Designing a minibinder against a bacterial helix-turn-helix protein

The target is a bacterial DNA-binding helix-turn-helix protein, or possibly one domain of it: MSVEPNFVKIGQNIKIMRIRKGVTQSELAKKLGISQTHMSNLEHGRVSVNLKVLLRLSHYFSCGVDALLGLTLNTEVKTQEVEDKYTAEELLDILKVLKKQVI

The starting minibinder is: SYLKEVQEYSDKLIEYLKAREYDEAINYIKKYGPKFVGFDSEYYIKEIEELKKNSKDEEIYKKALKRFIKYFREDLIDVLIEKIIIERFKNN

Modelled complex:
Amino acid sequence: MSVEPNFVKIGQNIKIMRIRKGVTQSELAKKLGISQTHMSNLEHGRVSVNLKVLLRLSHYFSCGVDALLGLTLNTEVKTQEVEDKYTAEELLDILKVLKKQVI
Amino acid sequence: SYLKEVQEYSDKLIEYLKAREYDEAINYIKKYGPKFVGFDSEYYIKEIEELKKNSKDEEIYKKALKRFIKYFREDLIDVLIEKIIIERFKNN
């Protein structure tokens, strides 16, 4: 395991948790005290996430910081406390959009 | 459909930028960008103006254009996700 953070992976994890909770980027950004554009940049790994934001996300999603970081050593424990707001069909539709191959 | 509208928006804007039609691209965002919840029109208008300013150095310009298109497409996928969230949880 590299000690360097993978901000693309971290951002993907944050985005997945937000979508599963049924929260828009604007709503989560407001909770974090950041702009929606900064939230978008974090989710896409365009900027690094700082520890303060990670701790707030960990609290908000009720999951470990290590789960958000995507660390595989002792932190692969998936939190069961994230409330899912999507049915299986809705998640498949979202994943289809995220995996869009035609551009 | 909304997906088709987002795809057409993406394709047309990218077409303007590849043709270096910056004023047309900016006007296009001003007209259609506000339709897409979660799309930051002002940010991308500023980014187009920066592309225009940097157009004299082809190496710098091509790198900046590639980054613009990547970010633009990523943010449009987020627009689709935001639409789904709003429809399912805010105003159906």
């Amino acid at each position: 395991m590299s000690v360097e953070p993978n901000f693309v992976k971290i951002g993907q994890n944050i985005k997945i948790m937000r979508i599963r909770k049924g929260v828009t980027q604007s709503e989560l950004a407001k909770k974090l005290g950041i702009s929606q554009t900064h939230m978008s940049n974090l989710e896409h790994g365009r900027v690094s996430v700082n520890l303060k934001v990670l701790l707030r996300l960990s609290h908000y999603f009720s999951c470990g910081v290590d789960a958000l970081l995507g660390l595989t050593l002792n932190t692969e424990v998936k939190t069961q406390e994230v409330e899912d707001k999507y049915t299986a069909e809705e998640l498949l539709d979202i994943l289809k959009v995220l995996k869009k191959q035609v551009i | 459909s909304y997906l088709k509208e987002v795809q057409e928006y993406s394709d047309k804007l990218i077409e303007y930028l590849k043709a270096r039609e910056y004023d047309e691209a900016i006007n296009y965002i001003k007209k259609y960008g506000p339709k897409f919840v979660g799309f930051d029109s002002e940010y991308y208008i500023k980014e187009i103006e920066e592309l225009k300013k940097n157009s004299k150095d082809e190496e710098i310009y091509k790198k900046a254009l590639k980054r613009f298109i990547k970010y633009f497409r990523e943010d449009l996928i987020d627009v689709l996700i935001e639409k789904i969230i709003i429809e399912r949880f805010k105003n159906n």

All structures and outcomes here are computed, so each verdict comes from a prediction rather than an experiment.

The first mutant carries E82D. In the binder's fourth helix, Glu82 forms a salt bridge with target Arg18, rests against Thr24 and Gln25, and hydrogen bonds to the Gln25 backbone. Would you call this change a gain or a loss for binding?

A predicted gain, and E82D enters the parent sequence, the best design so far, from which each new mutant is made. Asp82 keeps the salt bridge, the hydrogen bond and the Thr24 contact, and binder Ile86 now reaches Thr24 too. An acid one carbon shorter may let the helix settle closer.

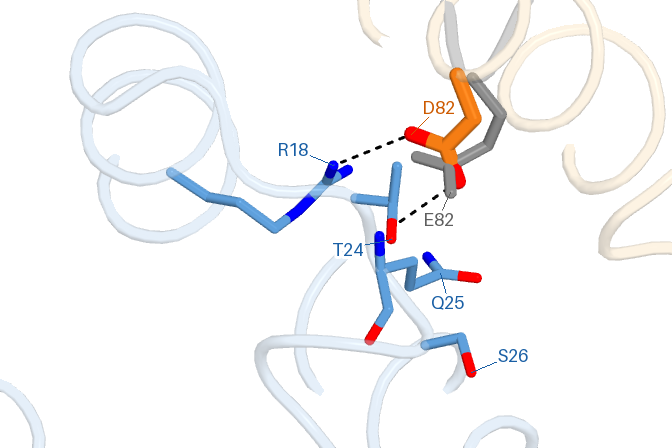
E82D beside target Arg18, Thr24 and Gln25, with the old side chain gray, the new one orange and target residues blue. These views use one predicted model apiece and draw its polar contacts as dashes; the text goes by what most predictions agree on, which may be fewer bonds.

Near the end of that helix, binder Phe89 lies against target Gly22, Lys85 and Tyr86. What is your verdict on F89N: a help, a hindrance, or neither?

A help, by the prediction, and it is carried forward. Asn89 gives up the ring's packing and hydrogen bonds to the backbone of target Gly22. Glycine leaves its backbone accessible, so a small amide probably suits this loop better than a bulky ring.

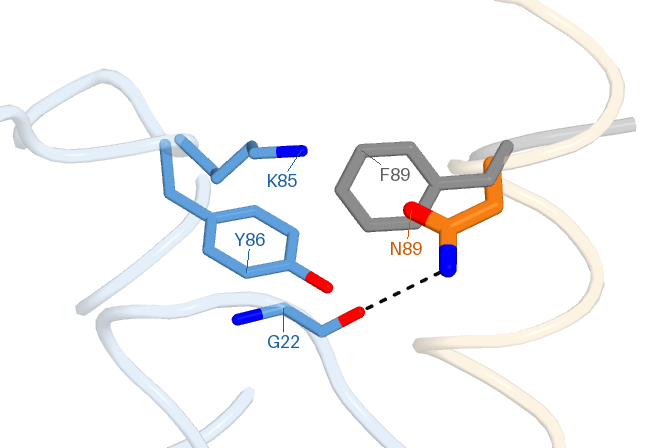
F89N with target Gly22, Lys85 and Tyr86.

Binder Glu74, earlier in the fourth helix, leans on target His44 and makes a salt bridge with Arg46. Is E74T likely to harm binding?

Yes, the predicted harm is large, and Glu74 stays. Thr74 still touches His44 but loses Arg46. Threonine is probably too short to reach the arginine, and its branched side chain is also less comfortable in a helix.

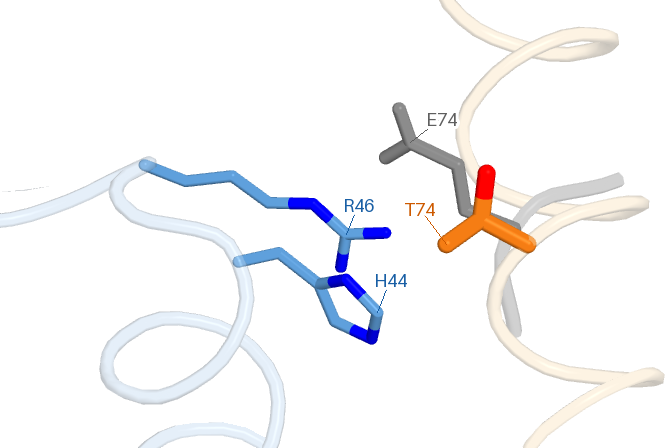
E74T with target His44 and Arg46.

Return to binder Asp82, which engages target Arg18, Thr24 and the Gln25 backbone. Can a D82T mutant out-bind the parent sequence?

No, it is predicted to fall short and is dropped. Thr82 retains only the Thr24 contact. Binder Ile86 also leaves target Thr24, and binder Arg88 stops packing against target Glu90. Both glutamate and aspartate made the salt bridge and backbone hydrogen bond, so a short side chain seems useful here only if it keeps the carboxylate.

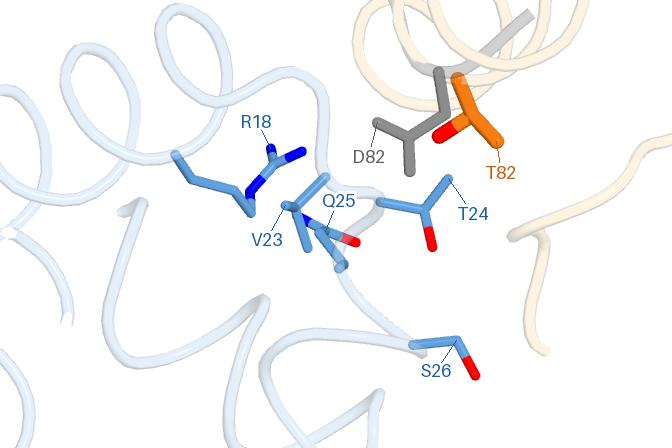
D82T with target Arg18, Thr24 and Gln25.

In the middle of the fourth helix, binder Asp78 makes a salt bridge with target Lys15 and hydrogen bonds with Gln25 and His44, while sitting near the like charge of Glu43. Is D78L a gain or a loss, in your view?

Seemingly a heavy loss in predicted binding, and it is not kept. The mutant cannot be placed reliably on the target, so there are no new contacts to read. Leucine removes any repulsion from Glu43, but presumably leaves the polar partners unsatisfied around a greasy side chain.

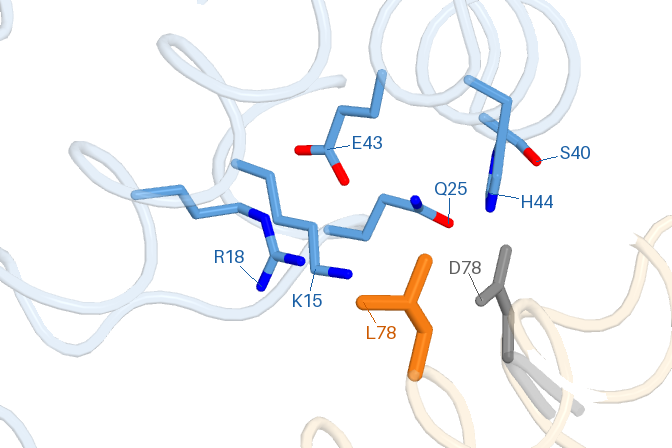
D78L with target Lys15, Gln25, Glu43 and His44.

Over in the binder's first helix, Leu3 has no lasting contact with the target. Would L3Q help binding, hinder it, or do neither?

Neither, really, as computed, and the parent sequence stands. Gln3 finds no steady partner either, which probably explains why trading a hydrophobic side chain for a polar one matters so little.

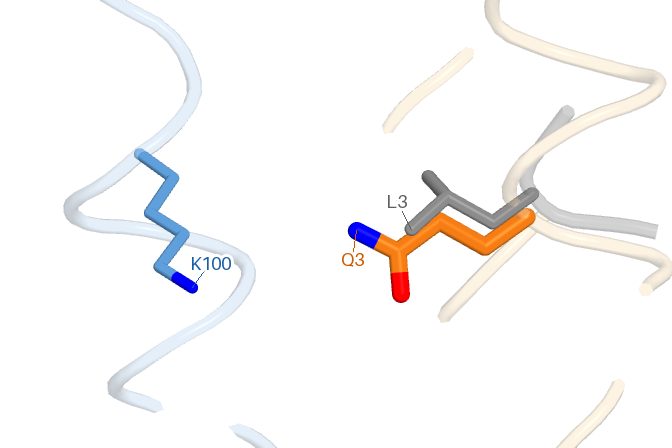
L3Q with target Lys100.

Now take four changes together: L3E in the first helix, and R73K, E74Q and R88K in the fourth. Binder Leu3 has no steady partner, Arg73 rests on target Ile103, and Glu74 engages target His44 and Arg46. Binder Arg88 lies against target Tyr86 and Glu90, with salt bridges to Glu90 and Asp93. Is this combination likely to be harmful?

No, it is predicted to be beneficial, and all four changes join the parent sequence. Glu3 forms a salt bridge with target Lys100, and Lys73 hydrogen bonds to the backbone of target Ile103. Gln74 stays against target His44 and hydrogen bonds to Arg46, while Lys88 lies along target Tyr86, Glu90 and Ile94 without the old salt bridges. Binder Gln7 gains contact with Ile103, and binder Asp78 loses its packing against target Gln25 but keeps the hydrogen bond.

A better hold on the target's C-terminal tail may be the reason, though no single change can take the credit. Compare Gln74 with the earlier threonine: reaching Arg46 may matter more than carrying a charge.

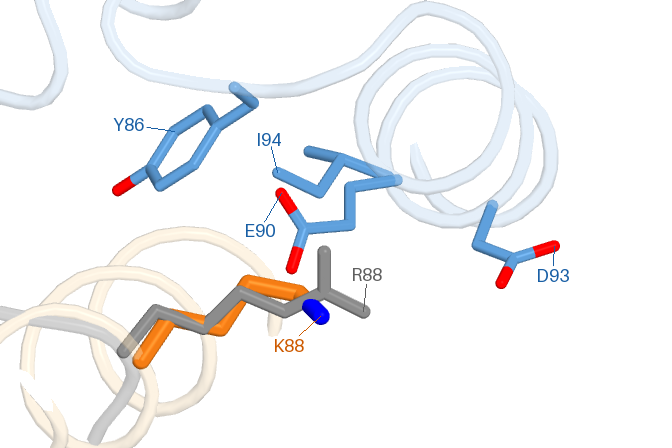
R88K with target Tyr86, Glu90, Asp93 and Ile94.

Binder Ile85, in the fourth helix, nestles among target Ile19, Gly22, Val23 and Thr24. Can I85E bind better than the parent sequence?

No, it falls far short in the prediction and is discarded. No dependable arrangement of the complex emerges. The likely trouble is that glutamate must shed water to enter a largely nonpolar patch, with little to repay that cost.

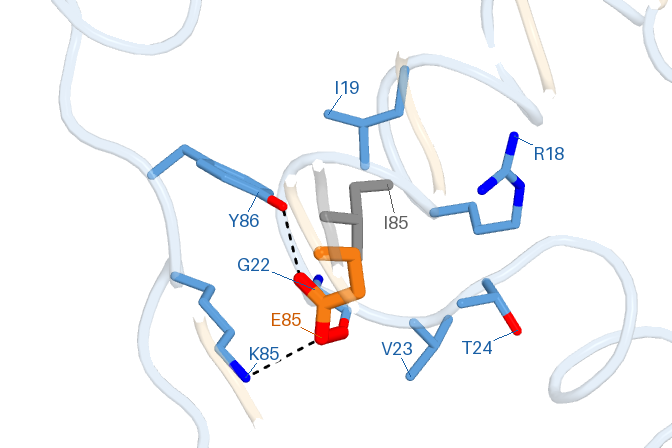
I85E with target Ile19, Gly22, Val23 and Thr24.

The next mutant combines D40N, I77V, D78N and K88A. Asp40, in a binder loop, hydrogen bonds to target Thr37. In the fourth helix, Ile77 touches target Lys100 and Ile103, Asp78 bonds to target Lys15, Gln25 and His44, and Lys88 lies along target Tyr86, Glu90 and Ile94. Do you expect a gain or a loss?

A large computed loss, so none of these is kept. The model settles on no trustworthy complex. Neutralizing two acids, including the partner of Lys15, while trimming two packing side chains may remove too much at once, but we cannot divide up the blame.

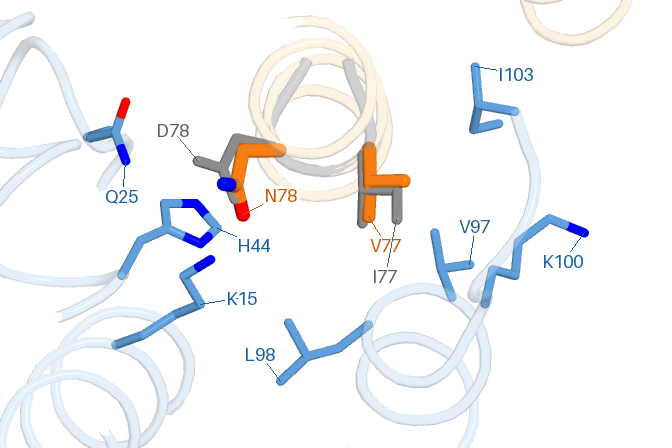
D78N and I77V laid onto the earlier design's pose, with target Lys15, Gln25, His44, Lys100 and Ile103.

Ser10, in the binder's first helix, sits against target Ile103. How would you judge S10A: help, hindrance, or neither?

Neither, according to the prediction, and Ser10 remains. Ala10 only grazes Ile103, which suggests that this contact contributes little by itself.

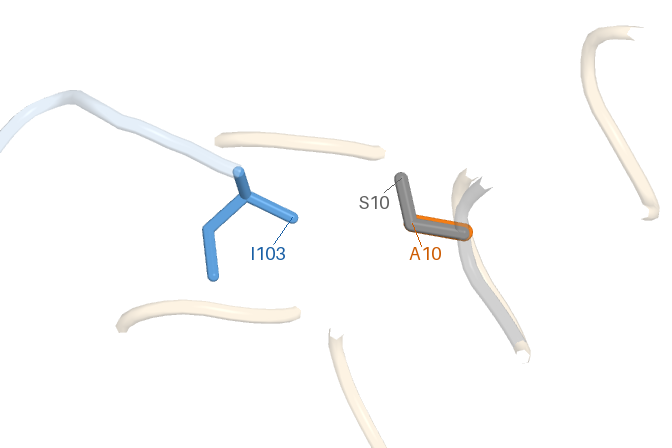
S10A with target Ile103.

Binder Glu24 lies in the second helix and makes no steady target contact. Is E24D likely to hurt binding?

No, it is predicted to be neutral, and it is not adopted. Asp24 is also away from the target. The same shortening helped at position 82, but here there is apparently no fit to adjust.

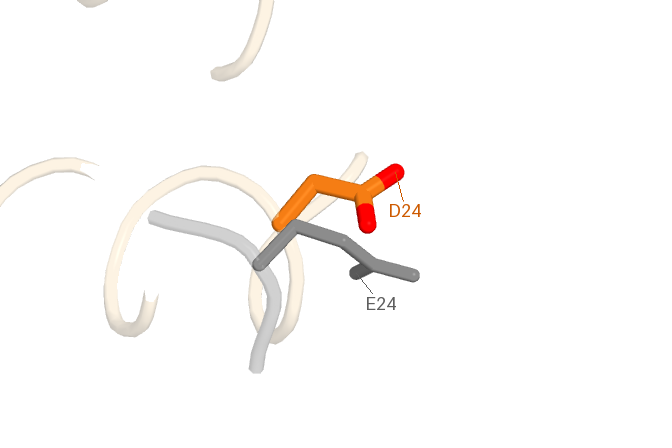
E24D, with no target residue close enough to be drawn.

In the third helix, binder Glu49 has no regular partner on the target. Can the charge reversal E49K beat the parent sequence?

No, the two tie in predicted binding, and Glu49 stays. Lys49 makes no steady contact either, so the charge is probably too distant to count.

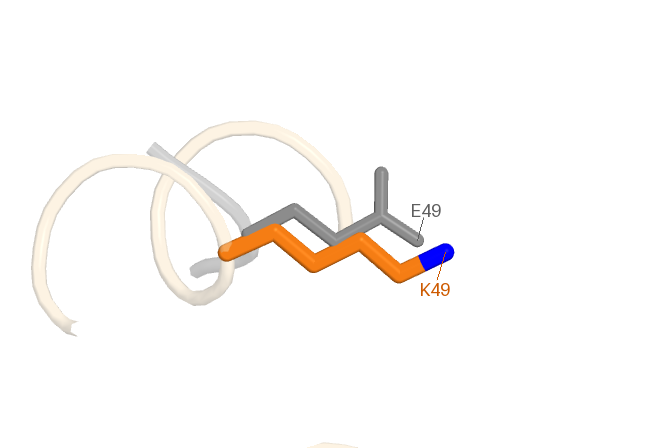
E49K, with no target residue near enough to show.

D78L now comes up in the updated parent sequence, where binder Asp78 still pairs with target Lys15 and hydrogen bonds to Gln25 and His44, close to Glu43. Is it a gain or a loss in this setting?

Once more a large predicted loss, with no reliable placement on the target, and Asp78 is retained. The contacts added at the target's tail apparently cannot make up for this polar network.

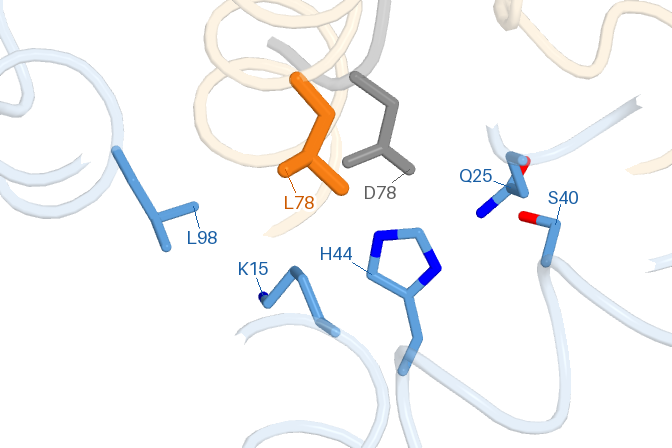
D78L with target Lys15, Gln25, Ser40 and His44.

Consider K73V, L76N, D78E and I81L together, all in the fourth helix. Binder Lys73 hydrogen bonds to the backbone of target Ile103, and binder Leu76 rests against the same residue. Asp78 has its usual polar partners, and Ile81 fits against target Ile19, Val97 and Leu98. What is your verdict on the set?

A severe hindrance, as modelled, and the parent sequence is unchanged. Val73 and Asn76 lose hold of the target, and binder Gln7, Ile77 and Leu80 all lose Ile103. Leu81 keeps Val97 and Leu98 but misses Ile19. Glu78, still near target Glu43, makes salt bridges with Lys15 and Arg18 and a hydrogen bond with His44, and both it and binder Asp82 lean on target Gln25. The lost nonpolar packing plausibly outweighs the added salt bridge, though the four effects cannot be separated.

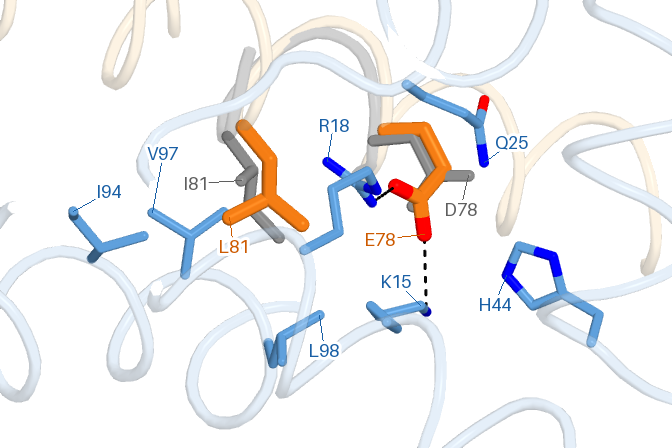
D78E and I81L with target Lys15, Arg18, Gln25, His44, Val97 and Leu98.

Back in the first helix, binder Glu3 has its salt bridge with target Lys100. Is E3D likely to do harm?

No, the computed effect is neutral, and Glu3 is kept. The shorter Asp3 hardly reaches Lys100, so that salt bridge is probably a minor part of the interface.

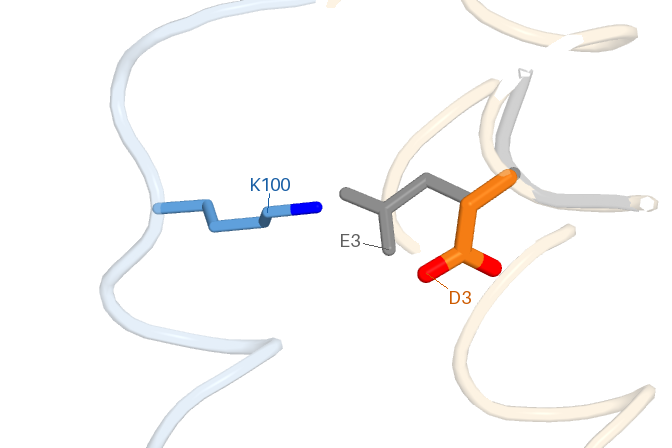
E3D with target Lys100.

Binder Tyr71, in the fourth helix, lies against target Arg46 and hydrogen bonds to it through its own backbone. Can Y71R out-bind the parent sequence?

No, it is a predicted tie, and Tyr71 stays. Arg71 still lies against Arg46, but the hydrogen bond is gone and two positive charges are now close together. The contacts do not explain why this costs so little.

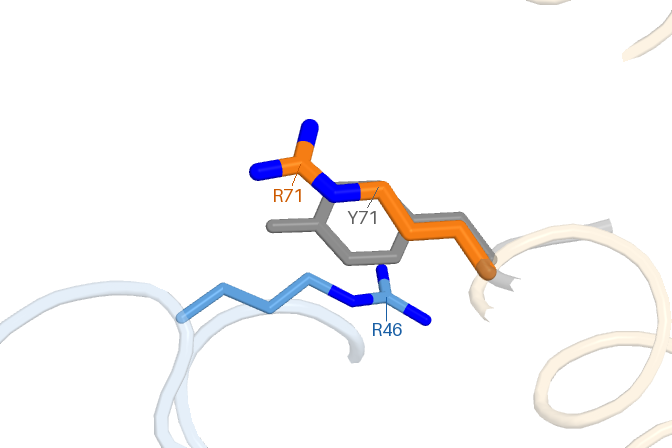
Y71R with target Arg46.

Another mutant joins E3D and S10A in the first helix with K73I and L76A in the fourth. Binder Glu3 pairs with target Lys100, while Ser10, Lys73 and Leu76 all contact target Ile103. Would you say gain or loss?

Seemingly a loss in modelled binding, and the set is left behind. None of the new residues holds a steady contact, and binder Gln7, Ile77 and Leu80 let go of Ile103. New hydrogen bonds to target Gln101, from binder Asp78 and the Gln74 backbone, do not appear to compensate. Since E3D and S10A were each neutral alone, suspicion falls on K73I and L76A, or on several small losses adding up.

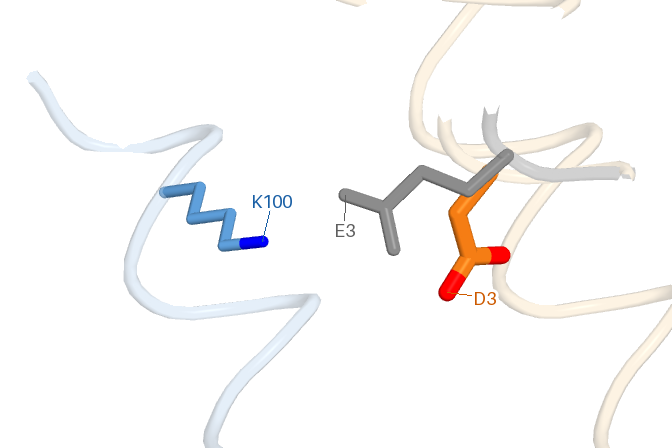
E3D, one of this mutant's changes, with target Lys100.

Binder Ile81, in the fourth helix, touches Ile19 on one target helix and Val97 and Leu98 on another. Is I81R likely to be harmful to binding?

Yes, very harmful by the prediction, and Ile81 stays. Of those partners Arg81 keeps only Val97, and its charge comes close to target Lys15. Binder Glu3 loses target Lys100, Gln7 loses target Ile103, and Tyr71 loses its hydrogen bond to target Arg46. In return, the binder's Asp40 backbone bonds to target Gln36 and Asp78 presses against target Gln25. A long cation in a hydrophobic site beside a lysine probably unsettles the wider interface.

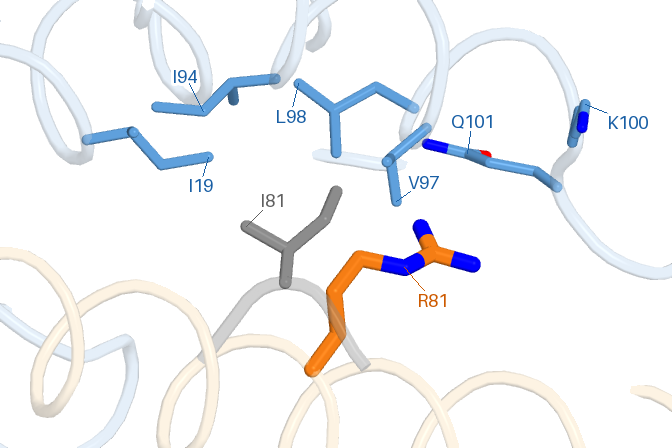
I81R with target Ile19, Ile94, Val97 and Leu98.

The best design overall carries L3E, R73K, E74Q, E82D, R88K and F89N. It has a confidently modelled interface and is predicted to bind far better than the starting minibinder. Its sequence is: SYEKEVQEYSDKLIEYLKAREYDEAINYIKKYGPKFVGFDSEYYIKEIEELKKNSKDEEIYKKALKRFIKYFKQDLIDVLIDKIIIEKNKNN

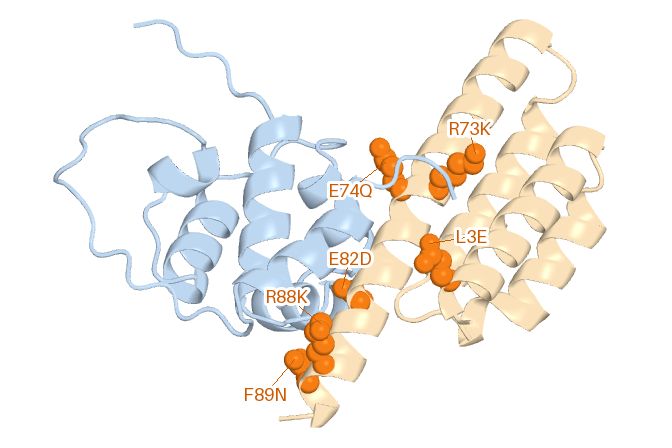
The whole final complex, with the target pale blue, the binder pale orange and the side chains that differ from the start as orange spheres.

So what does this target want from a binder? The predictions favor an interface carried by the binder's fourth helix, with a polar side and a hydrophobic side. On the polar side, they favor aspartate at 78 for target Lys15, Gln25 and His44, and an acid at 82, preferably aspartate, for target Arg18 and the Gln25 backbone. Position 74 appears to need a long polar side chain, glutamate or glutamine, that reaches target Arg46. Binder Asp75 also engages target Arg46 and Ser40, though it was never varied. At 89, asparagine bonded to the target's Gly22 backbone is preferred to phenylalanine.

On the hydrophobic side, the predictions favor isoleucine at 81 and 85, against the surface formed by target Ile19, Val23, Val97 and Leu98. They also favor keeping target Ile103 surrounded by binder Lys73, Leu76, Ile77 and Leu80, although that evidence comes from combined changes. The single changes at binder positions 3, 10, 24, 49 and 71 make little predicted difference. The things to avoid are a charge at 81 or 85, leucine in place of the acid at 78, threonine at 74 or 82, and combinations that release the target's tail.